Student: The target is the microcin J25-processing protein McjB C-terminal domain-containing protein from Fictibacillus macauensis.

Target sequence: MRKKVAALNKRHVWILVETLFYVGWSRLLLLRPFAKVAPSLGTQSRETMLGQPTATIIPTLETIASSLHIVNRWAPWNTKCLVRAIAGTKMLKRRGIESTLYLGTAKDEDGQLIAHAWLRSGNFILTGGDEMKKFTVVSKFANER

Starting minibinder: NPKINKTLLNLMQLLFQLQDLEADEDHDEAYAKAVKRNLRLVNKAIRDLKKIKKEVAGSPEDMKEVAANFEIGNEVKARLEKLQAAQ

Computed backbone of the complex, before any changes:
């Protein structure tokens, strides 16, 4: 049915618009000290379950992850991984989907600390999955339903 | 200890901001050197706080170090605001 395909396309477009809004909102939030923003991300020092997400939410997770990736390519500004992780957290919270946001550090070639942020729901990585294994977790935030 | 966590989170925010500025090659050499200097300060502060977080915190010396790292974060934030305003 063409209407069902057209409705799916409209939903993906609306999710992209939502993603732009939350990315923009997350940039504005980061004008404040992060310690004041952090409570809105979830419970510090806790993780949600790592099991596979239910089959019913996987398409939603995939669409949100894709939308974060697309907006990342379009955005001219920096702080991309932290902003994306925060935006994804809020999009999942709006839908009642649990998530865990991680902040980590690793050393670069010169021994200097670099920071990275990533977001998961169950075992599904929404953003920041590349290279996350080389980072040591510094802080984590569990957003439970 | 909530003060250690707050200071660490704010330093992490500065680390994200500074590494983004370092990646931006539209700045002159003096600006780039200033960014690199502040990156080293934030690096040191984060390393020191991670050590304190793993140890039993509460000694007067540990709390002095937390306060010093908090002030480093404030100083770097002020310098970053000046650098961005000059652009």
């Amino acid at each position: 049915m063409r209407k069902k395909v057209a409705a799916l396309n409209k939903r993906h477009v609306w999710i992209l618009v939502e993603t732009l809004f939350y990315v923009g909102w997350s940039r504005l939030l980061l004008l404040r000290p992060f310690a004041k923003v952090a409570p809105s991300l979830g419970t510090q020092s806790r993780e949600t379950m790592l099991g596979q997400p239910t089959a019913t939410i996987i398409p939603t997770l995939e669409t949100i992850a894709s939308s974060l990736h697309i907006v990342n390519r379009w955005a001219p500004w920096n702080t991309k991984c932290l902003v994306r992780a925060i935006a994804g957290t809020k999009m999942l919270k709006r839908r009642g989907i649990e998530s865990t946001l991680y902040l980590g550090t690793a050393k670069d070639e010169d021994g200097q600390l670099i920071a990275h942020a990533w977001l998961r729901s169950g075992n599904f990585i929404l953003t920041g999955g590349d290279e996350m294994k080389k980072f040591t977790v510094v802080s984590k935030f569990a957003n439970e339903r | 200890n909530p003060k250690i966590n707050k200071t660490l989170l704010n330093l992490m925010q500065l680390l994200f901001q500074l590494q983004d500025l370092e990646a931006d090659e539209d700045h002159d050499e003096a600006y780039a050197k200033a960014v690199k200097r502040n990156l080293r300060l934030v690096n040191k502060a984060i390393r020191d706080l991670k050590k304190i977080k793993k140890e039993v915190a509460g000694s007067p010396e540990d709390m002095k170090e937390v306060a010093a790292n908090f002030e480093i974060g404030n100083e770097v934030k002020a310098r970053l605001e000046k650098l961005q305003a000059a652009q």

Tutor: Nothing here is measured in a lab; the structures and the effect of each mutation are all computed predictions.

Student: What happens with methionine in place of the binder's Asn1?

Tutor: Computed binding goes down sharply. Neither side chain at this loop position keeps hold of the target, and the binder's Gln19 even gains a contact with target Ile114, so the contacts don't explain the drop. The starting design remains the current lead.

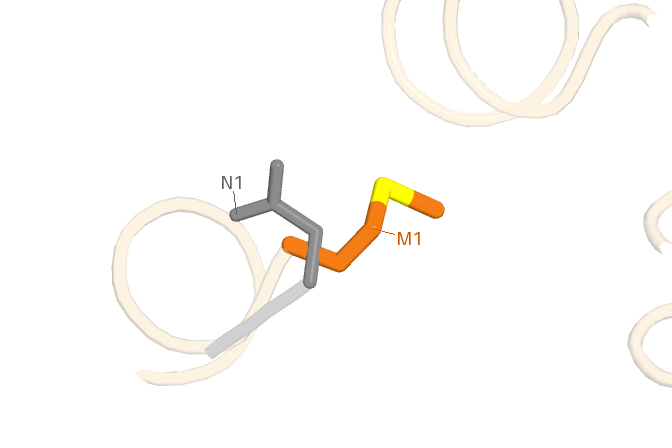
Methionine in place of Asn1, with the old side chain gray and the new one orange; target residues, blue when shown, are too distant to appear. The close-ups each come from a single predicted structure, whose polar contacts are dashed; only those that persist from model to model count as bonds in the text.

Student: And glutamate in place of Lys53?

Tutor: Predicted affinity is about the same, so the mutation is not kept. This helix 2 lysine only grazes target Val138, and glutamate has no lasting contact, which suggests that the charge here matters little.

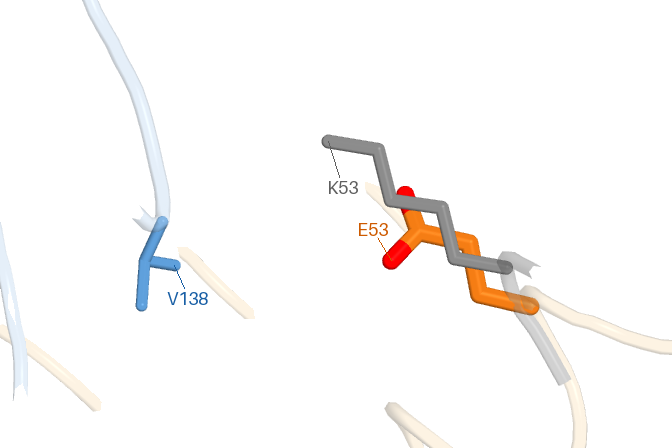
Glutamate in place of Lys53, beside target Val138.

Student: What about threonine in place of Glu22?

Tutor: It is computed to be neutral, and Glu22 stays. Threonine gives up only a faint touch between helix 1 and target Gln112, so there is probably little to lose.

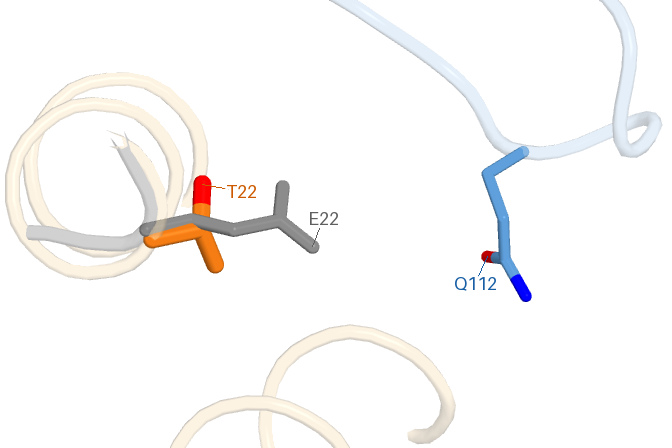
Threonine in place of Glu22, near target Gln112.

Student: How does isoleucine in place of Leu15 fare?

Tutor: It is expected to hurt badly. Both side chains rest against target Leu113 and Ala115, but their helix 1 neighbors adjust: Met12 trades target Val138 for Leu103, and Gln19 picks up target Ile114. Isoleucine branches closer to the backbone and suits helices less well, so it may disturb the fit despite being similarly hydrophobic.

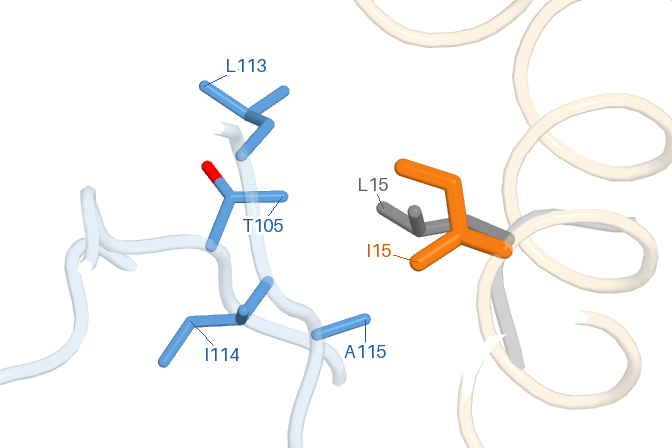
Isoleucine in place of Leu15, with target Thr105, Leu113, Ile114 and Ala115.

Student: Suppose a mutant has tyrosine in place of both Lys6 and Leu9, serine in place of Asp20, and phenylalanine in place of Asn43.

Tutor: Predicted affinity is far lower. Tyr6 still meets target Ala35. Tyr9 keeps leucine's contacts with target Phe34, Ala35 and Phe141, adding Ala38, Ser139 and a hydrogen bond to Gln44. Ser20 settles against target Asn78. On helix 2, Phe43 lies against target Lys107 and Leu113 but lacks asparagine's hydrogen bond to the Leu113 backbone. That loss, or crowding by the rings, could outweigh the added contacts, though no single mutation can be blamed.

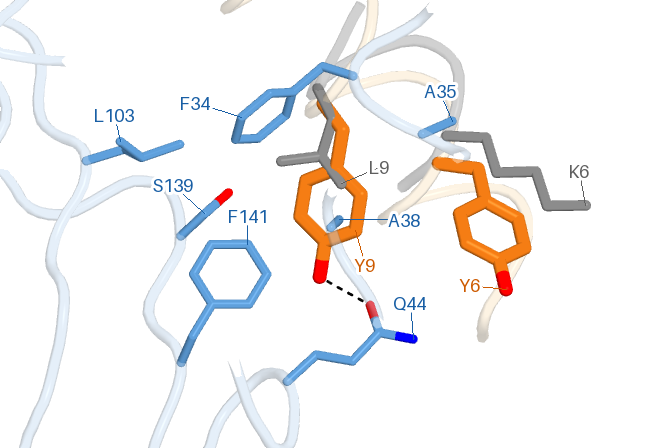
Tyrosine in place of Leu9 and Lys6, with target residues including Phe34, Ala35, Gln44 and Phe141.

Student: What does glutamine in place of Arg79 do?

Tutor: Computed binding holds level. Neither residue at this helix 3 position engages the target consistently, although the binder's Gln19 gains a contact with target Ile114. The current lead is unchanged.

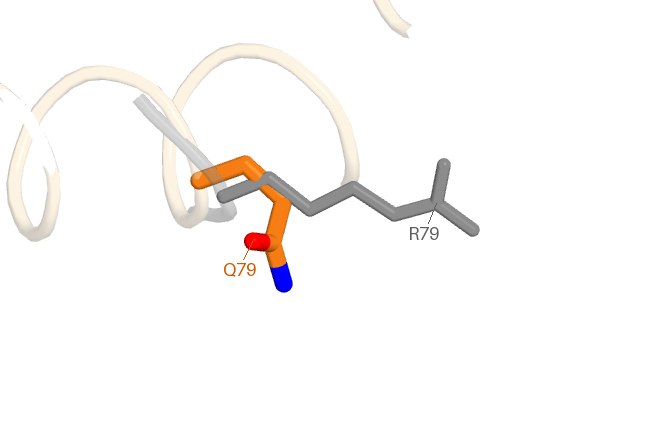
Glutamine in place of Arg79, with no target residue near enough to draw.

Student: Consider histidine in place of Leu9, arginine in place of Leu15, methionine in place of Arg47, and serine in place of Lys50.

Tutor: The set is computed to be strongly unfavorable. The mutant cannot be placed reliably on the target, so its contacts are unknown. In the current lead, both leucines cover hydrophobic patches, while Arg47 hydrogen-bonds to the target's Gly111 backbone and Lys50 to its Thr105. Polar groups on those patches are a plausible cause, but the four effects cannot be separated.

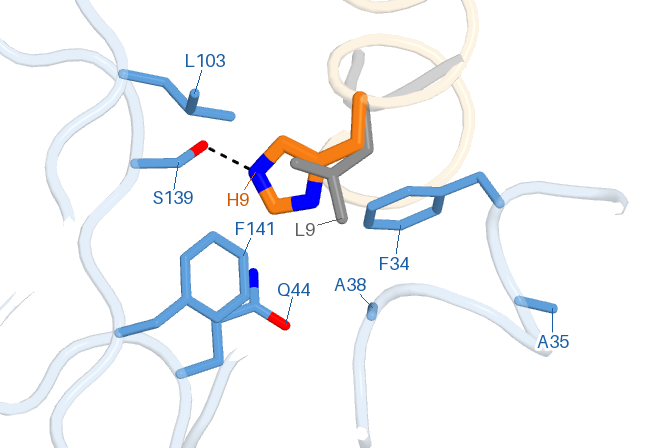
Histidine in place of Leu9, with target residues including Phe34, Ala35 and Phe141.

Student: And glutamine in place of Asp20?

Tutor: It is expected to make little difference and is not adopted. Aspartate skims the target loop at Asn78, Thr79 and Lys80, and glutamine skims its Trp77 and Lys80. Neither seems to supply much grip in this design.

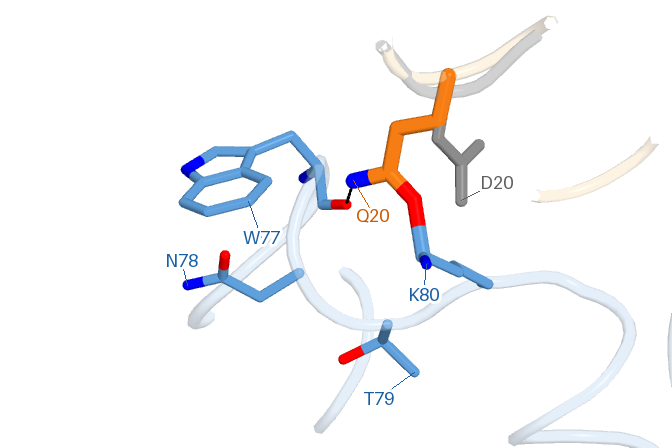
Glutamine in place of Asp20, near target Trp77, Asn78, Thr79 and Lys80.

Student: What about asparagine in place of Asp24?

Tutor: Predicted affinity hardly moves. This binder loop residue goes from brushing target Asn78 to leaning on Trp77, and the binder's Gln19 reaches target Ile114. The extra contacts bring no evident benefit, so Asp24 stays.

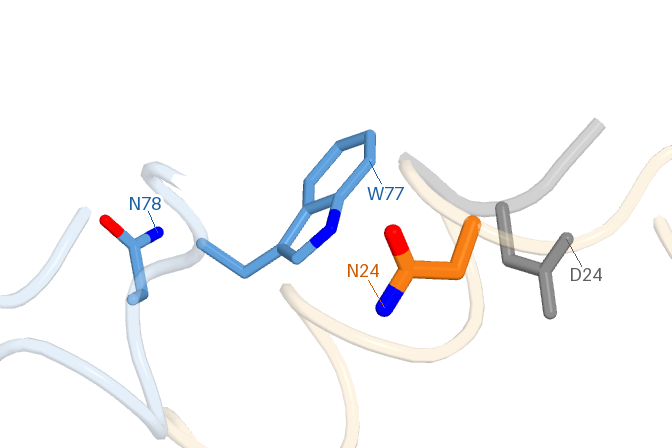
Asparagine in place of Asp24, beside target Trp77 and Asn78.

Student: Take tyrosine in place of Lys6, valine in place of Leu8, leucine in place of Gln19, and histidine in place of Lys36.

Tutor: Computed binding falls steeply, and no dependable bound arrangement emerges. Beforehand, Lys6 touches target Ala35, Leu8 touches target Val138, and Gln19 hydrogen-bonds to the backbone of target Ala115, while Lys36 has no stable partner on the target. Leucine's side chain cannot make that hydrogen bond, which may contribute, but the other mutations could matter too.

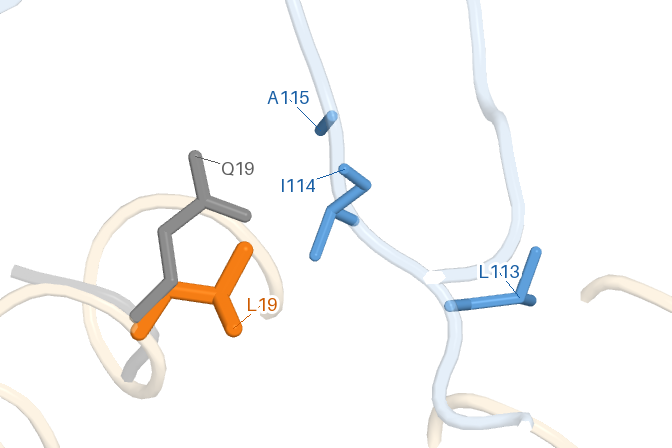
Leucine in place of Gln19, with target Leu113, Ile114 and Ala115.

Student: What happens with just isoleucine in place of Gln19?

Tutor: Predicted affinity is much lower, and the binder's position becomes uncertain. Here one mutation is enough. Glutamine both lies against target Ala115 and bonds to its backbone, so a reasonable inference is that this spot needs a polar partner, which neither isoleucine nor leucine provides.

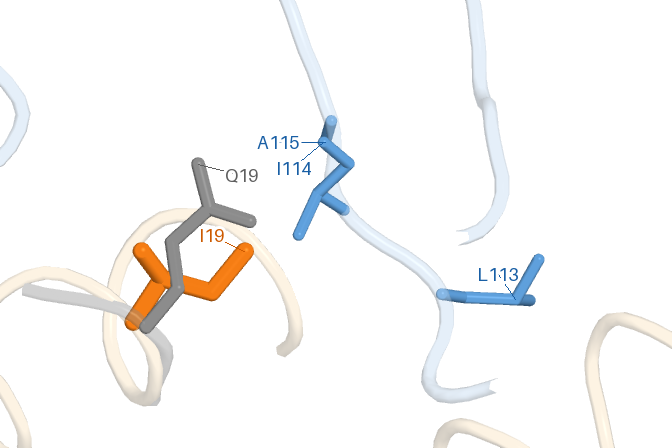
Isoleucine in place of Gln19, with target Leu113, Ile114 and Ala115.

Student: How about aspartate in place of Asn5, isoleucine in place of Val35, leucine in place of Asn69, and glutamine in place of Arg79?

Tutor: Computed binding goes up, and this mutant becomes the current lead, with all four mutations carried forward. On helix 1, Asp5 sits against target Gln44, which asparagine only grazes, while Asn10 loses its hydrogen bond to the backbone of target Phe34. The other three positions, on helices 2 and 3, have no persistent target contact before or after, though they might affect the binder's own fold. Gln79 alone is neutral in the starting design, and no one mutation can be credited.

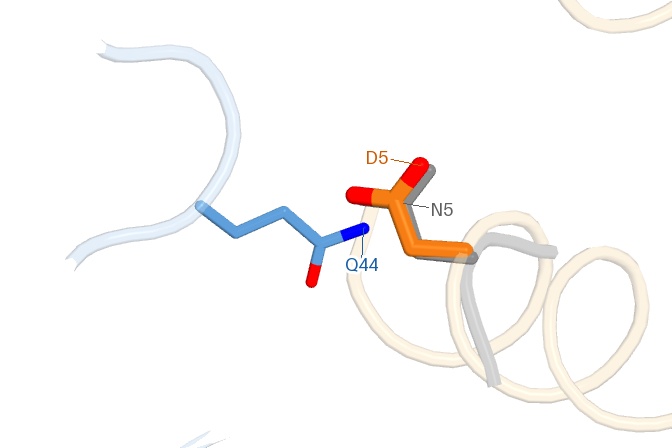
Aspartate in place of Asn5, beside target Gln44.

Student: What about phenylalanine in place of Leu9, glutamate in place of both Asn10 and Gln84, and lysine in place of the binder's Leu41?

Tutor: Together they are expected to hurt. Phe9 retains target Phe34 and Phe141, leaves Ala35, and reaches the target's Val37, Leu41 and Leu103. Glu10 makes firmer contact with target Phe34, while Lys41 and Glu84 stay off the interface. Meanwhile the binder's Lys6 loses target Ala35, and its Gln13 loses target Pro33 and a hydrogen bond to the Arg32 backbone. The larger ring may displace helix 1, though its effect is not isolated.

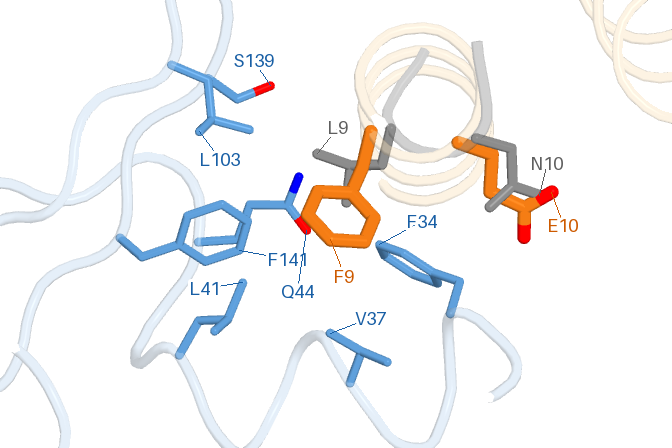
Phenylalanine in place of Leu9 and glutamate in place of Asn10, with target residues including Phe34, Val37, Leu41 and Phe141.

Student: What does methionine in place of Asn1 do in the current lead?

Tutor: Predicted affinity is essentially unchanged, so Asn1 stays. Methionine lightly brushes target Ala35, Ala38 and Gln44, where asparagine has no regular contact. The same mutation is strongly unfavorable in the starting design, so a computed effect need not transfer between backgrounds.

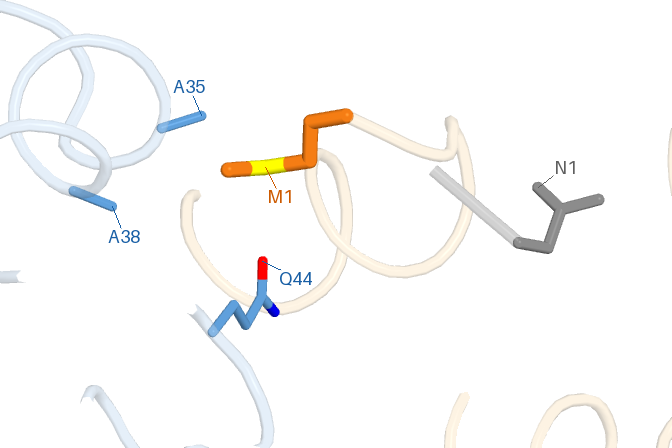
Methionine in place of Asn1, with the old binder overlaid on the new pose near target Ala35, Ala38 and Gln44.

Student: And alanine in place of Met12?

Tutor: It is computed to be highly unfavorable. Methionine stretches from helix 1 to target Thr105 and Val138, whereas alanine holds neither, probably leaving a gap. The binder's Leu9 also loses target Ala35. A new salt bridge from the binder's Asp20 to target Lys80 evidently does not compensate.

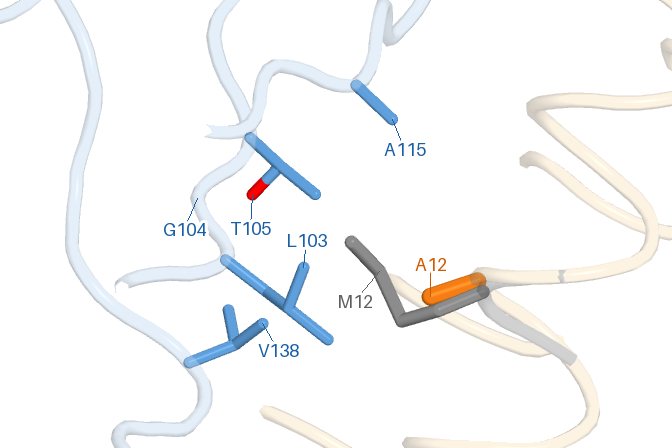
Alanine in place of Met12, with target residues including Leu103, Thr105 and Val138.

Student: How does glutamate in place of Gln17 fare?

Tutor: Computed binding stays about where it is, and the mutation is left out. Either side chain on helix 1 only just reaches target Leu30, so the charge probably lies at a tolerant edge. The binder's Gln13 loses contact with target Pro33 at no apparent cost.

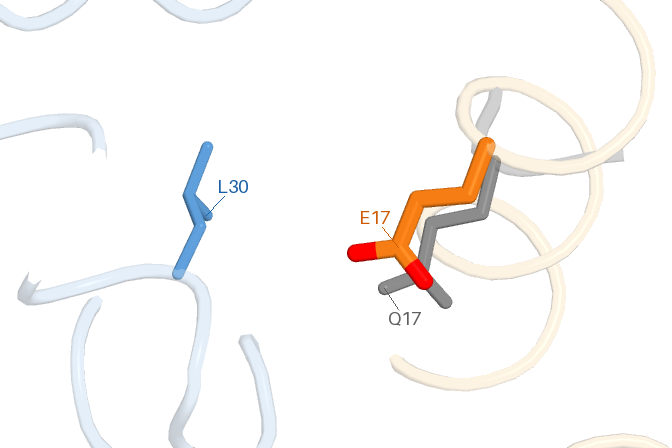
Glutamate in place of Gln17, near target Leu30.

Student: What about histidine in place of Lys50?

Tutor: It is expected neither to help nor to hurt, and Lys50 stays. A hydrogen bond from helix 2 to target Thr105 gives way to contact with target Val138. Either the exchange is even or neither interaction contributes much.

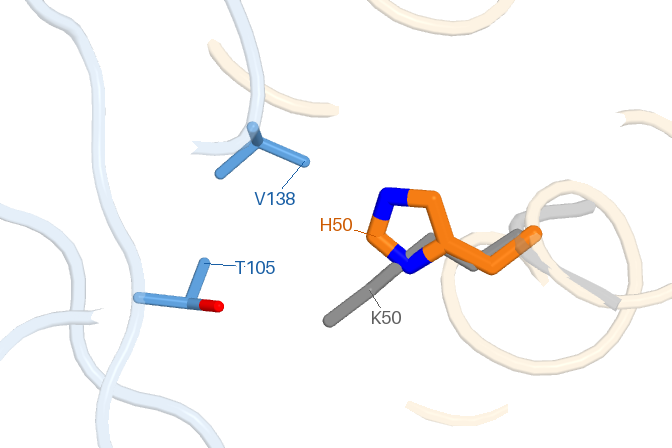
Histidine in place of Lys50, with target Thr105 and Val138.

Student: And lysine in place of Asp62?

Tutor: Predicted affinity is higher, and this mutant becomes the current lead. Neither residue at this helix 3 position has a sustained target contact, yet the interface shifts. The binder's Met12 gains target Leu103, its Leu15 gains target Ile114, and its Glu22 hydrogen-bonds to target Gln112. Its Asn43 lets go of target Gln112 and Leu113, backbone hydrogen bond included. The charge reversal may act indirectly by changing how the helices sit, but the contacts don't show how.

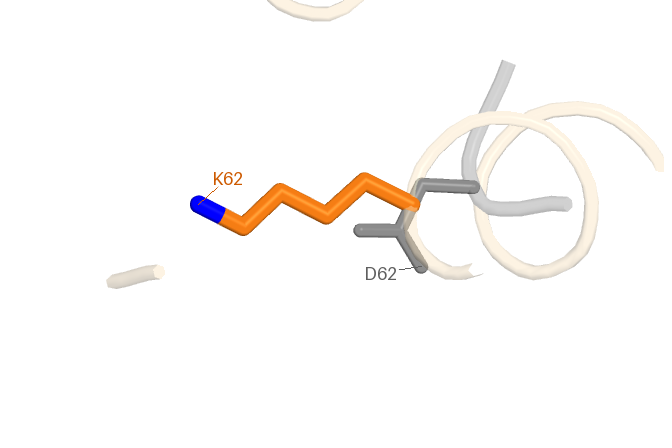
Lysine in place of Asp62, with the old binder overlaid on the new pose and no target residue near enough to draw.

Student: Which design is best overall?

Tutor: That one, with predicted binding far above the starting design's and a confidently modelled interface. It carries Asp5, Ile35, Lys62, Leu69 and Gln79.

Final sequence: NPKIDKTLLNLMQLLFQLQDLEADEDHDEAYAKAIKRNLRLVNKAIRDLKKIKKEVAGSPEKMKEVAALFEIGNEVKAQLEKLQAAQ

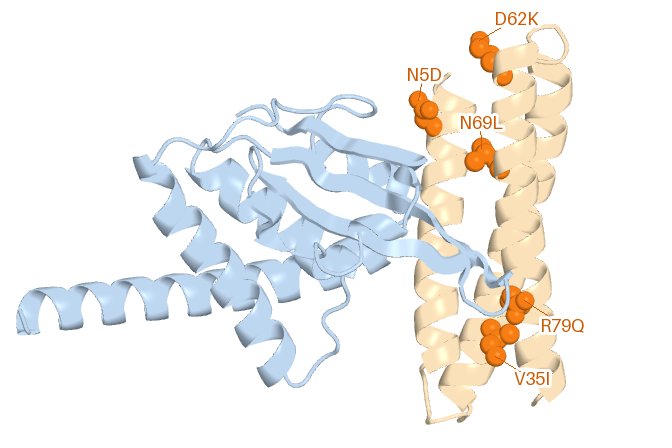
The whole final complex, with the target pale blue, the binder pale orange and side chains that differ from the start as orange spheres.

Student: So what does this target want from a binder?

Tutor: The predictions favor an interface carried by helix 1, with well-fitted hydrophobic side chains: leucine at 9 against target Phe34, Ala35 and Phe141, a long methionine at 12 across target Leu103, Thr105 and Val138, and leucine at 15 on target Leu113 through Ala115. Leu8 adds contact with target Val138, and Phe16, never varied, fills a patch including target Cys81, Leu82 and Leu103.

They also favor polar side chains that bond to the target's backbone: the binder's Gln19 to Ala115, and its untested Gln13 to Leu30, Arg32 and Phe34. At the rim, the binder's Asp5, Asp20 and Glu22 meet target Gln44, Lys80 and Gln112 respectively, although positions 20 and 22 tolerate polar replacements in the starting design. Support around target Gln112 and Leu113 seems adaptable, passing from helix 2 at the start to Ile72, Glu75 and Gln79 of helix 3.

The predictions argue against shrinking Met12 to alanine, putting isoleucine at 15, or making Gln19 hydrophobic. Rings at position 9 also look risky, though they appear only alongside other mutations. What they favor is keeping the core of helix 1 intact while varying the rim and positions away from the interface.